The target is a hydrogenase maturation protease from Candidatus Accumulibacter, or possibly one domain of it.

Its sequence is: MSLVPAMPPAPVVVLACGNPSRGDDALGPLLLERLQNWLHSVGLADGFELIGDFQLQVEHALDLTGRRLALFIDAGEQTPSPYAFRQVAAAGVVSPGTHALPPAALLAVLRRIGEPPPPAFVLCVRGERFALGEGLSRAARDHADAAFELLTGLCRASRVDAWQARVTRDV

The starting design is an 85-residue helical minibinder: SDEERRARLEEIAALRKTLRVALRRSREEARNNGEELVYIRIGSDDDDESESDRERQRRLLQERRNQRAEPIDLVIERIEELEAQ

Here is the predicted structure of the unmutated complex.
Amino acid sequence: MSLVPAMPPAPVVVLACGNPSRGDDALGPLLLERLQNWLHSVGLADGFELIGDFQLQVEHALDLTGRRLALFIDAGEQTPSPYAFRQVAAAGVVSPGTHALPPAALLAVLRRIGEPPPPAFVLCVRGERFALGEGLSRAARDHADAAFELLTGLCRASRVDAWQARVTRDV
Amino acid sequence: SDEERRARLEEIAALRKTLRVALRRSREEARNNGEELVYIRIGSDDDDESESDRERQRRLLQERRNQRAEPIDLVIERIEELEAQ
């Protein structure tokens, strides 16, 4: 009898959020699609699980379980150009209602189920406009190219110390 | 007291199990409802739907997700209360 064991979850999870119908808020979904294509082209796809949504939901905490690394990608109007890449830790409380759930709060949910949060990082890409029905701005396309270069470097060296070395320095 | 501390830890452990089960149910419900398909459709440029219709559908999806999350939020709040004692 040949049992094919259930595949363990990929050691790295990438969650990208954004509304593709709102201008530069498409940066997260765009980068995720480019990353998927690139990972397949270089034979690295099996090490990564890519998840897209409009925004983080509480059940996404289950996607963080047992990972070596977690990466959150979104766009920010206040983000330094072209992007900011930072490590985050579990922090904060869940508010009543269902407002946008930041990555630190999602990690805290995982801690609440008794699981250690993985080392987690946020890539926030600078966006310029977020109006409904608009495409990417020219600036956002340039920012996405810079962010994608970081992403490929991160995925070629998917270790915590390698990612910490790439964190954006505050000036 | 030792009895109060032990009871608190036992309640936290039970709530963590409840939370884990609730999260799994929420994920299964989302999958059964095809919520990723709704996300993809809302973001497609090939659809003839208006921008306001896409935004309305996204809002309704989020309202459903919020309602599904309410019991989960309550369990999380209770765990946080007990951990803060």

The site spans loops and short helices. The binder's first helix lies against the target's Glu59, Leu62 and Ile113, its second against Gly52 to Phe54, and its third runs from the target's Arg22 past Gln57 to Val94 and Arg112. All structures and binding effects described here are computed, not measured. Each mutant is made from, and compared with, the incumbent, the best design so far.

The binder is first altered by E51A+D73Y, and its predicted grip tightens. Its Asp73 only grazed the target, whereas Tyr73 lies against the target's Val58, Val94, Ser95, Pro96 and Thr98. Ala51 keeps the target's Leu132 but loses Gly133. A ring plausibly suits the largely nonpolar patch better than a carboxylate, although neither mutation is tested alone. This mutant becomes the incumbent.

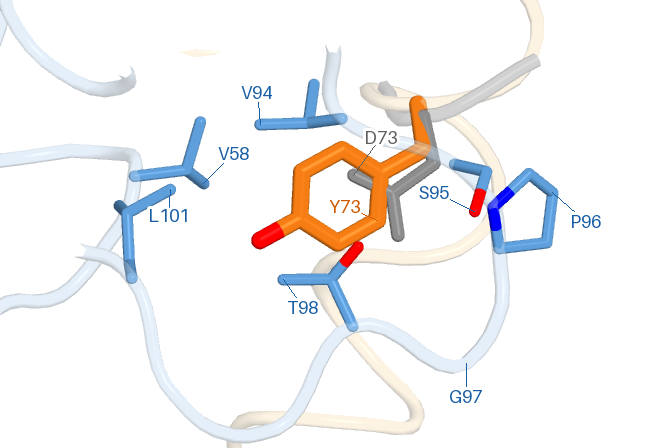
D73Y beside the target's Val58, Val94 and Pro96, with the old side chain gray, the new one orange and target residues blue. The close-ups each come from a single predicted structure, whose polar contacts are dashed; some don't hold up in repeat predictions, and the text doesn't count them.

For the R54K+Q62M+R65L mutant, predicted binding is far weaker than the incumbent's. Three polar links to the target disappear from the third helix: hydrogen bonds from position 54 to Ser21 and from 62 to Gln57, and the salt bridge from 65 to Asp53. The binder's Met62 gains contact with the target's Phe54, but nonpolar packing seems a poor substitute here.

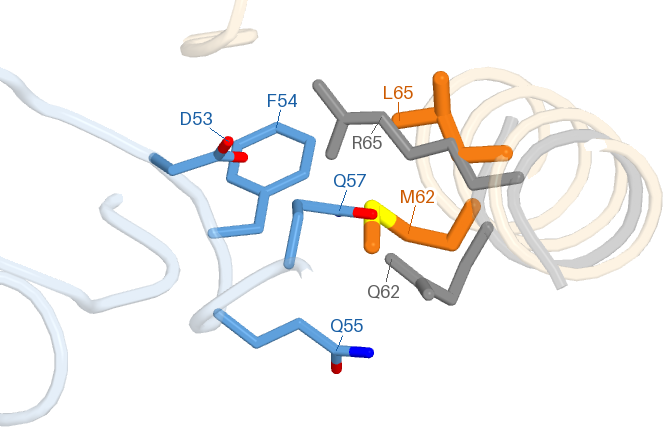
Q62M and R65L with the target's Asp53, Phe54, Gln55 and Gln57.

With R20H+V38I+E80L, computed binding holds. The binder's His20 touches the target's Ile113 as arginine did, and position 38 stays clear of the interface. Leu80 gives up the salt bridge to the target's Arg112, which suggests that this pairing is dispensable.

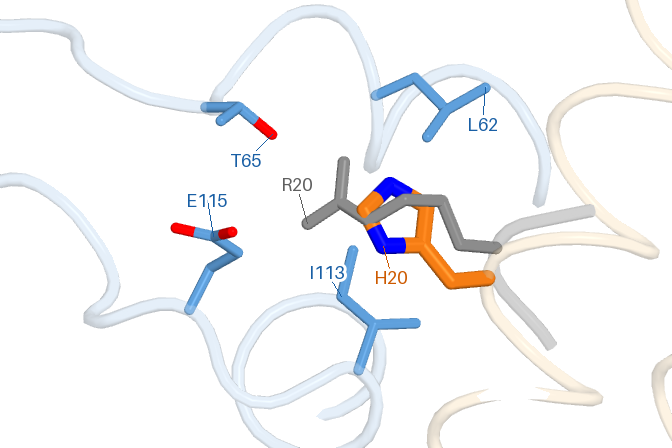
R20H near the target's Leu62, Ile113 and Glu115.

L23V+S26V+R59K appears to have little effect on predicted binding. The binder's shorter Val23 loses the target's Val58 but retains Glu59, Leu62 and Ile113, while Val26 touches that glutamate without serine's hydrogen bond. The binder's Lys59 avoids arginine's close approach to the target's like-charged Arg22, so small gains and losses may cancel.

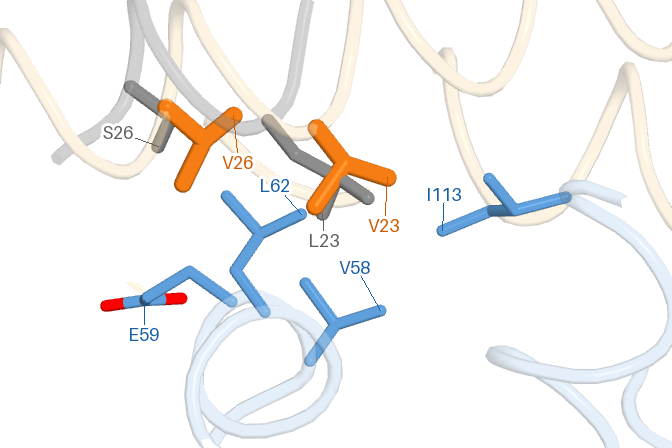
L23V and S26V against the target's Val58, Glu59, Leu62 and Ile113.

Altering the binder by R16L+E77R+E80W loosens its modelled grip. Leu16 still touches the target's Arg112 but no longer hydrogen-bonds to its backbone. The binder's Arg77 and Trp80 both reach the target's Pro96, while the salt bridge from position 80 goes. Since Leu80 lost that bridge without evident cost, its absence alone is an unlikely explanation.

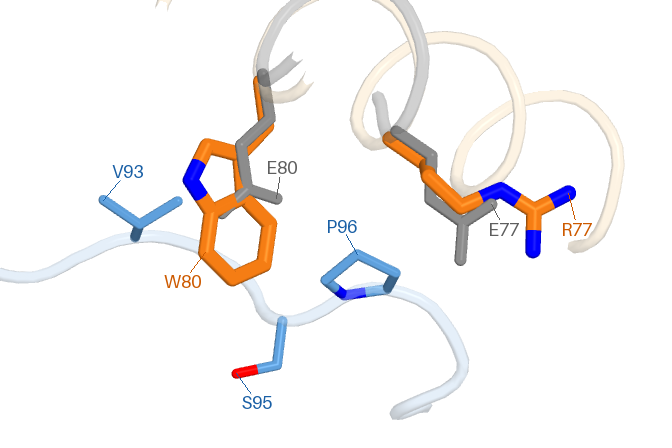
E80W and E77R by the target's Val93, Ser95 and Pro96, with the old binder laid onto the new pose.

The R16W+N66Y+Y73T mutant is predicted to bind far more weakly than the incumbent. The binder's Trp16 preserves arginine's contacts, but Tyr66 loses asparagine's hydrogen bond to the target's His99, and Thr73 retains only Pro96 of the patch that tyrosine covered. The hydrogen bond from the binder's Gln62 also goes, so the damage may be spread along the third helix.

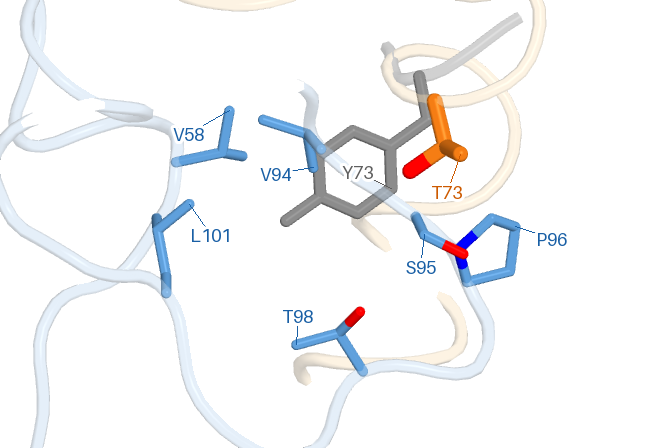
Y73T with the target's Val58, Val94, Pro96 and Thr98.

Under R16N+R24I+E77M, predicted binding stays about level. The binder's Asn16 touches only the target's Arg112, without the backbone hydrogen bond, which therefore seems inessential. Ile24 meets the target's Leu62 as arginine did, and position 77 remains marginal.

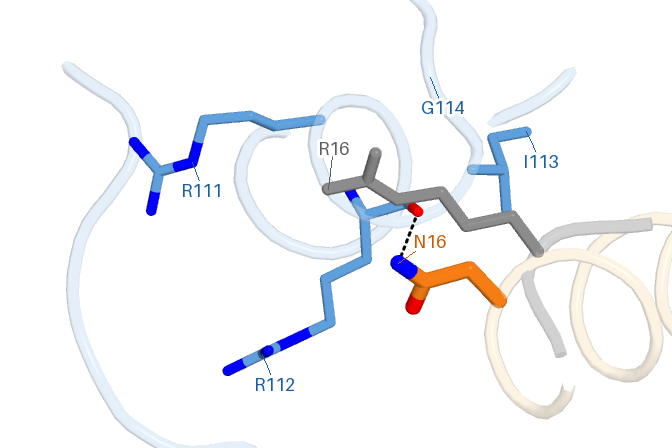
R16N beside the target's Arg112, Ile113 and Gly114.

V38K+Q62F appears to impair modelled binding. Position 38 has no lasting contact before or after. The binder's Phe62 rests on the target's Gln55 and His99 but cannot hydrogen-bond to Gln57, and the binder's Arg54 loses its bond to the target's Ser21. As with Met62, the result is consistent with a preference for a polar side chain here.

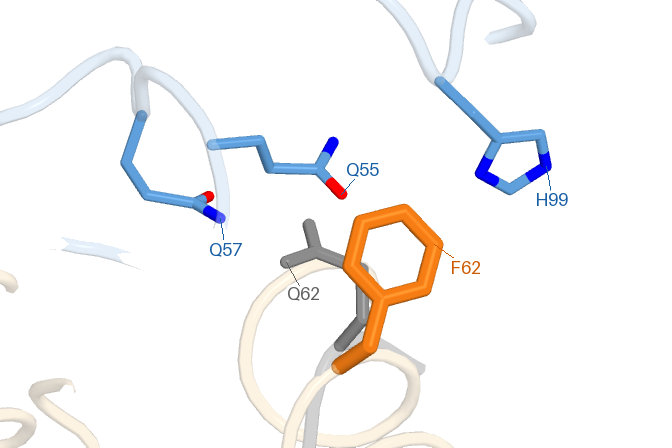
Q62F among the target's Gln55, Gln57 and His99.

After V38H+Y73V, the computed grip is much as it was. The binder's His38 stays off the target, and Val73 keeps the target's Val94 and Pro96 while losing Val58, Ser95 and Thr98. An aromatic ring is thus apparently unnecessary, and a smaller hydrophobic side chain may suffice.

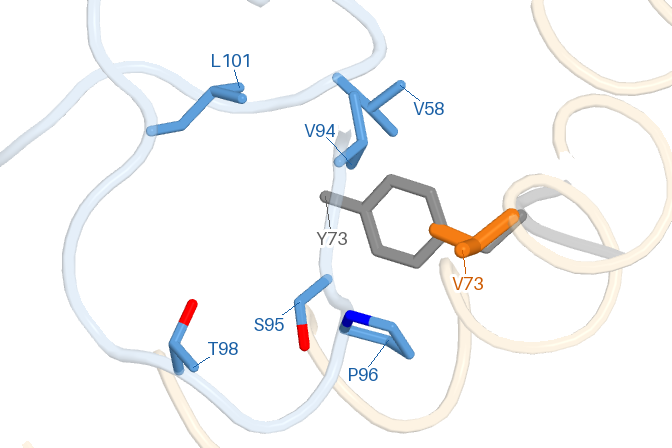
Y73V with the target's Val58, Val94 and Pro96.

For R20D+N66P+L74Y, predicted binding falls far below the incumbent's. The binder's Asp20 and Tyr74 keep their predecessors' contacts with the target's Ile113 and Pro96, respectively, but Pro66 loses the hydrogen bond to His99 and the pose shifts. Proline lacks a backbone amide hydrogen and may distort the third helix, though Tyr66 also accompanied a large loss.

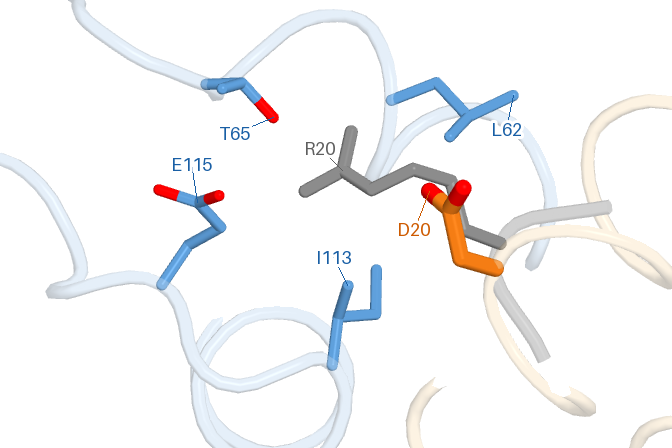
R20D near the target's Leu62, Ile113 and Glu115.

With E49L+E55D, computed binding is essentially unchanged. Position 49 sits in a binder loop with no steady hold on the target. Asp55 reproduces glutamate's hydrogen bond to the target's Asn19, salt bridge with Arg22 and contact with Leu132, suggesting that the carboxylate matters more than its reach.

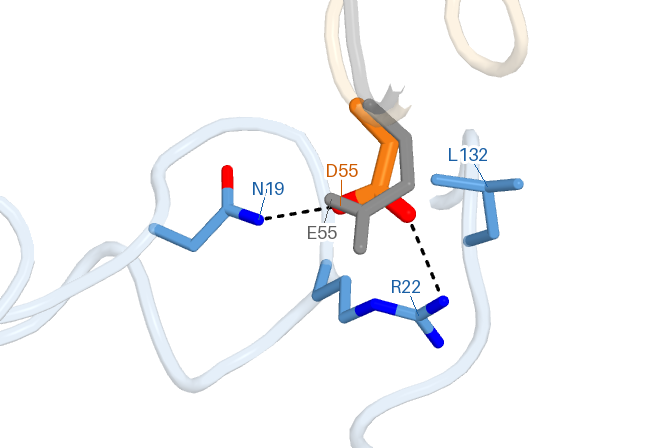
E55D with the target's Asn19, Arg22 and Leu132.

R20L+Y39F+G43L appears to improve predicted binding. The binder's Tyr39 touched only the target's Gly52 in the incumbent, whereas Phe39 packs against Pro20, Pro29, Gly52, Asp53 and Phe54. Leu43 adds a side chain where glycine had none and meets the same two prolines, while Leu20 keeps the target's Ile113. The second helix probably now buries this nonpolar surface more completely, although the individual contributions are unresolved. All three mutations pass into the new incumbent.

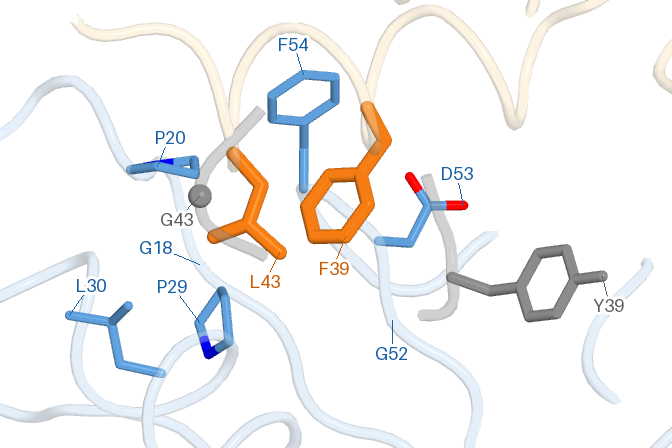
Y39F and G43L against the target's Pro20, Pro29 and Phe54, with the old binder laid onto the new pose.

The change L23G+F39R+E55W greatly loosens the predicted grip. No reliable pose emerges, so new contacts cannot be described. The mutations remove the leucine lying on the target's Val58 and Leu62, put a charge where phenylalanine met the prolines, and delete the acid paired with the target's Arg22; any of these could contribute.

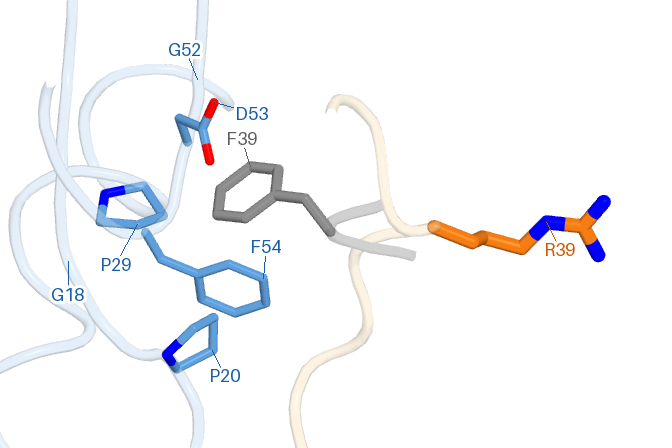
F39R near the target's Pro20, Pro29 and Phe54, with the mutant laid onto the earlier design's pose.

The R27M+F39W+R68Q mutant binds more weakly than the incumbent in the prediction. The binder's Trp39 contacts the target's Leu32 and Gly52 and leaves the prolines, perhaps because it is too bulky. Met27 and Gln68 forfeit salt bridges to the target's Asp63 and Glu59, respectively, although the binder's Arg65 picks up the latter.

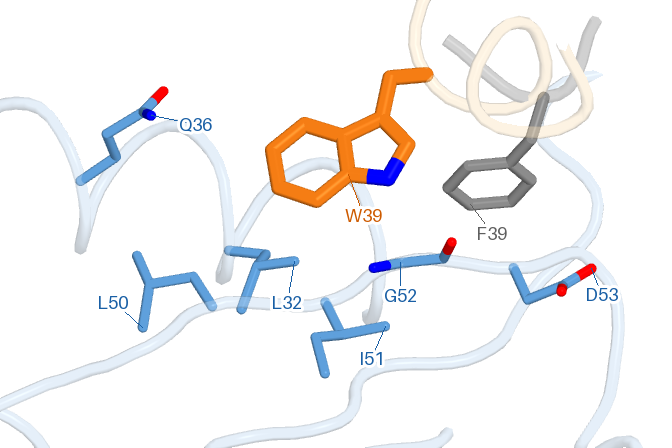
F39W by the target's Leu32, Gly52 and Asp53, with the old binder laid onto the new pose.

Under R65Y+R68Q, modelled binding worsens sharply. The binder's Tyr65 hydrogen-bonds to the target's Glu59 and the backbone of Val58, but the salt bridges to Asp53 and Glu59 are both lost. Neutral hydrogen bonds apparently cannot replace the two positive charges facing this acidic stretch.

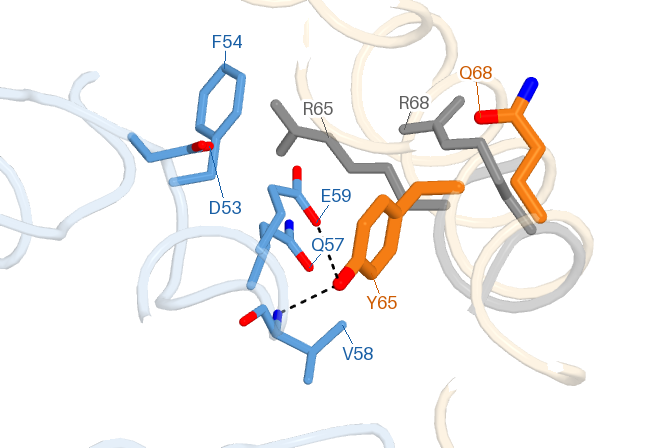
R65Y and R68Q with the target's Asp53, Gln57, Val58 and Glu59.

S26A+V38F appears to leave predicted binding about the same. The binder's Ala26 rests against the target's Glu59, which serine only brushed. Phe38 touches the target's Phe54, as valine does in this incumbent, so the extra bulk finds no new partner.

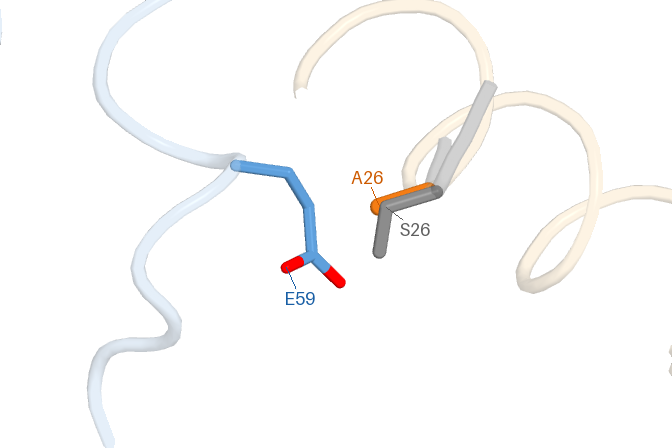
S26A beside the target's Glu59.

The best design overall carries E51A+D73Y and R20L+Y39F+G43L. It has a confidently modelled interface and is predicted to bind better than the starting design.

Its sequence is: SDEERRARLEEIAALRKTLLVALRRSREEARNNGEELVFIRILSDDDDESASDRERQRRLLQERRNQRAEPIYLVIERIEELEAQ

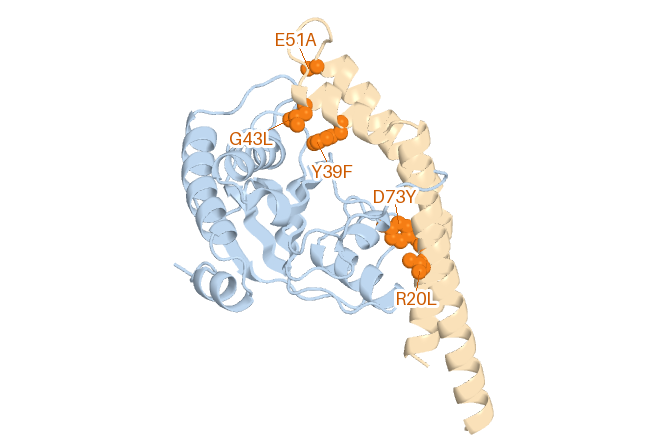
The final complex, with the target pale blue, the binder pale orange and side chains that differ from the start as orange spheres.

The predictions favor a binder that combines hydrophobic patches with a well-matched polar third helix. Binder positions 39 and 43 suit phenylalanine and leucine against the target's Pro20 and Pro29. Position 73 suits tyrosine or valine over the target's Val94 and Pro96, and position 23 leucine or valine against Leu62. On the polar side, the predictions favor keeping the binder's Arg65 and Arg68 opposite the target's Asp53 and Glu59, and its Arg27 opposite Asp63. They also favor an acid at 55 for the target's Arg22, and the binder's Arg54 and Gln62 for hydrogen bonds to Ser21 and Gln57. Binder positions 26, 38 and 49 appear more permissive.

The changes to avoid are removing the positive charge at binder position 65, placing nonpolar residues at 62, tryptophan or arginine at 39, and proline or tyrosine at 66. Because every mutant combines several mutations, these preferences remain inferences.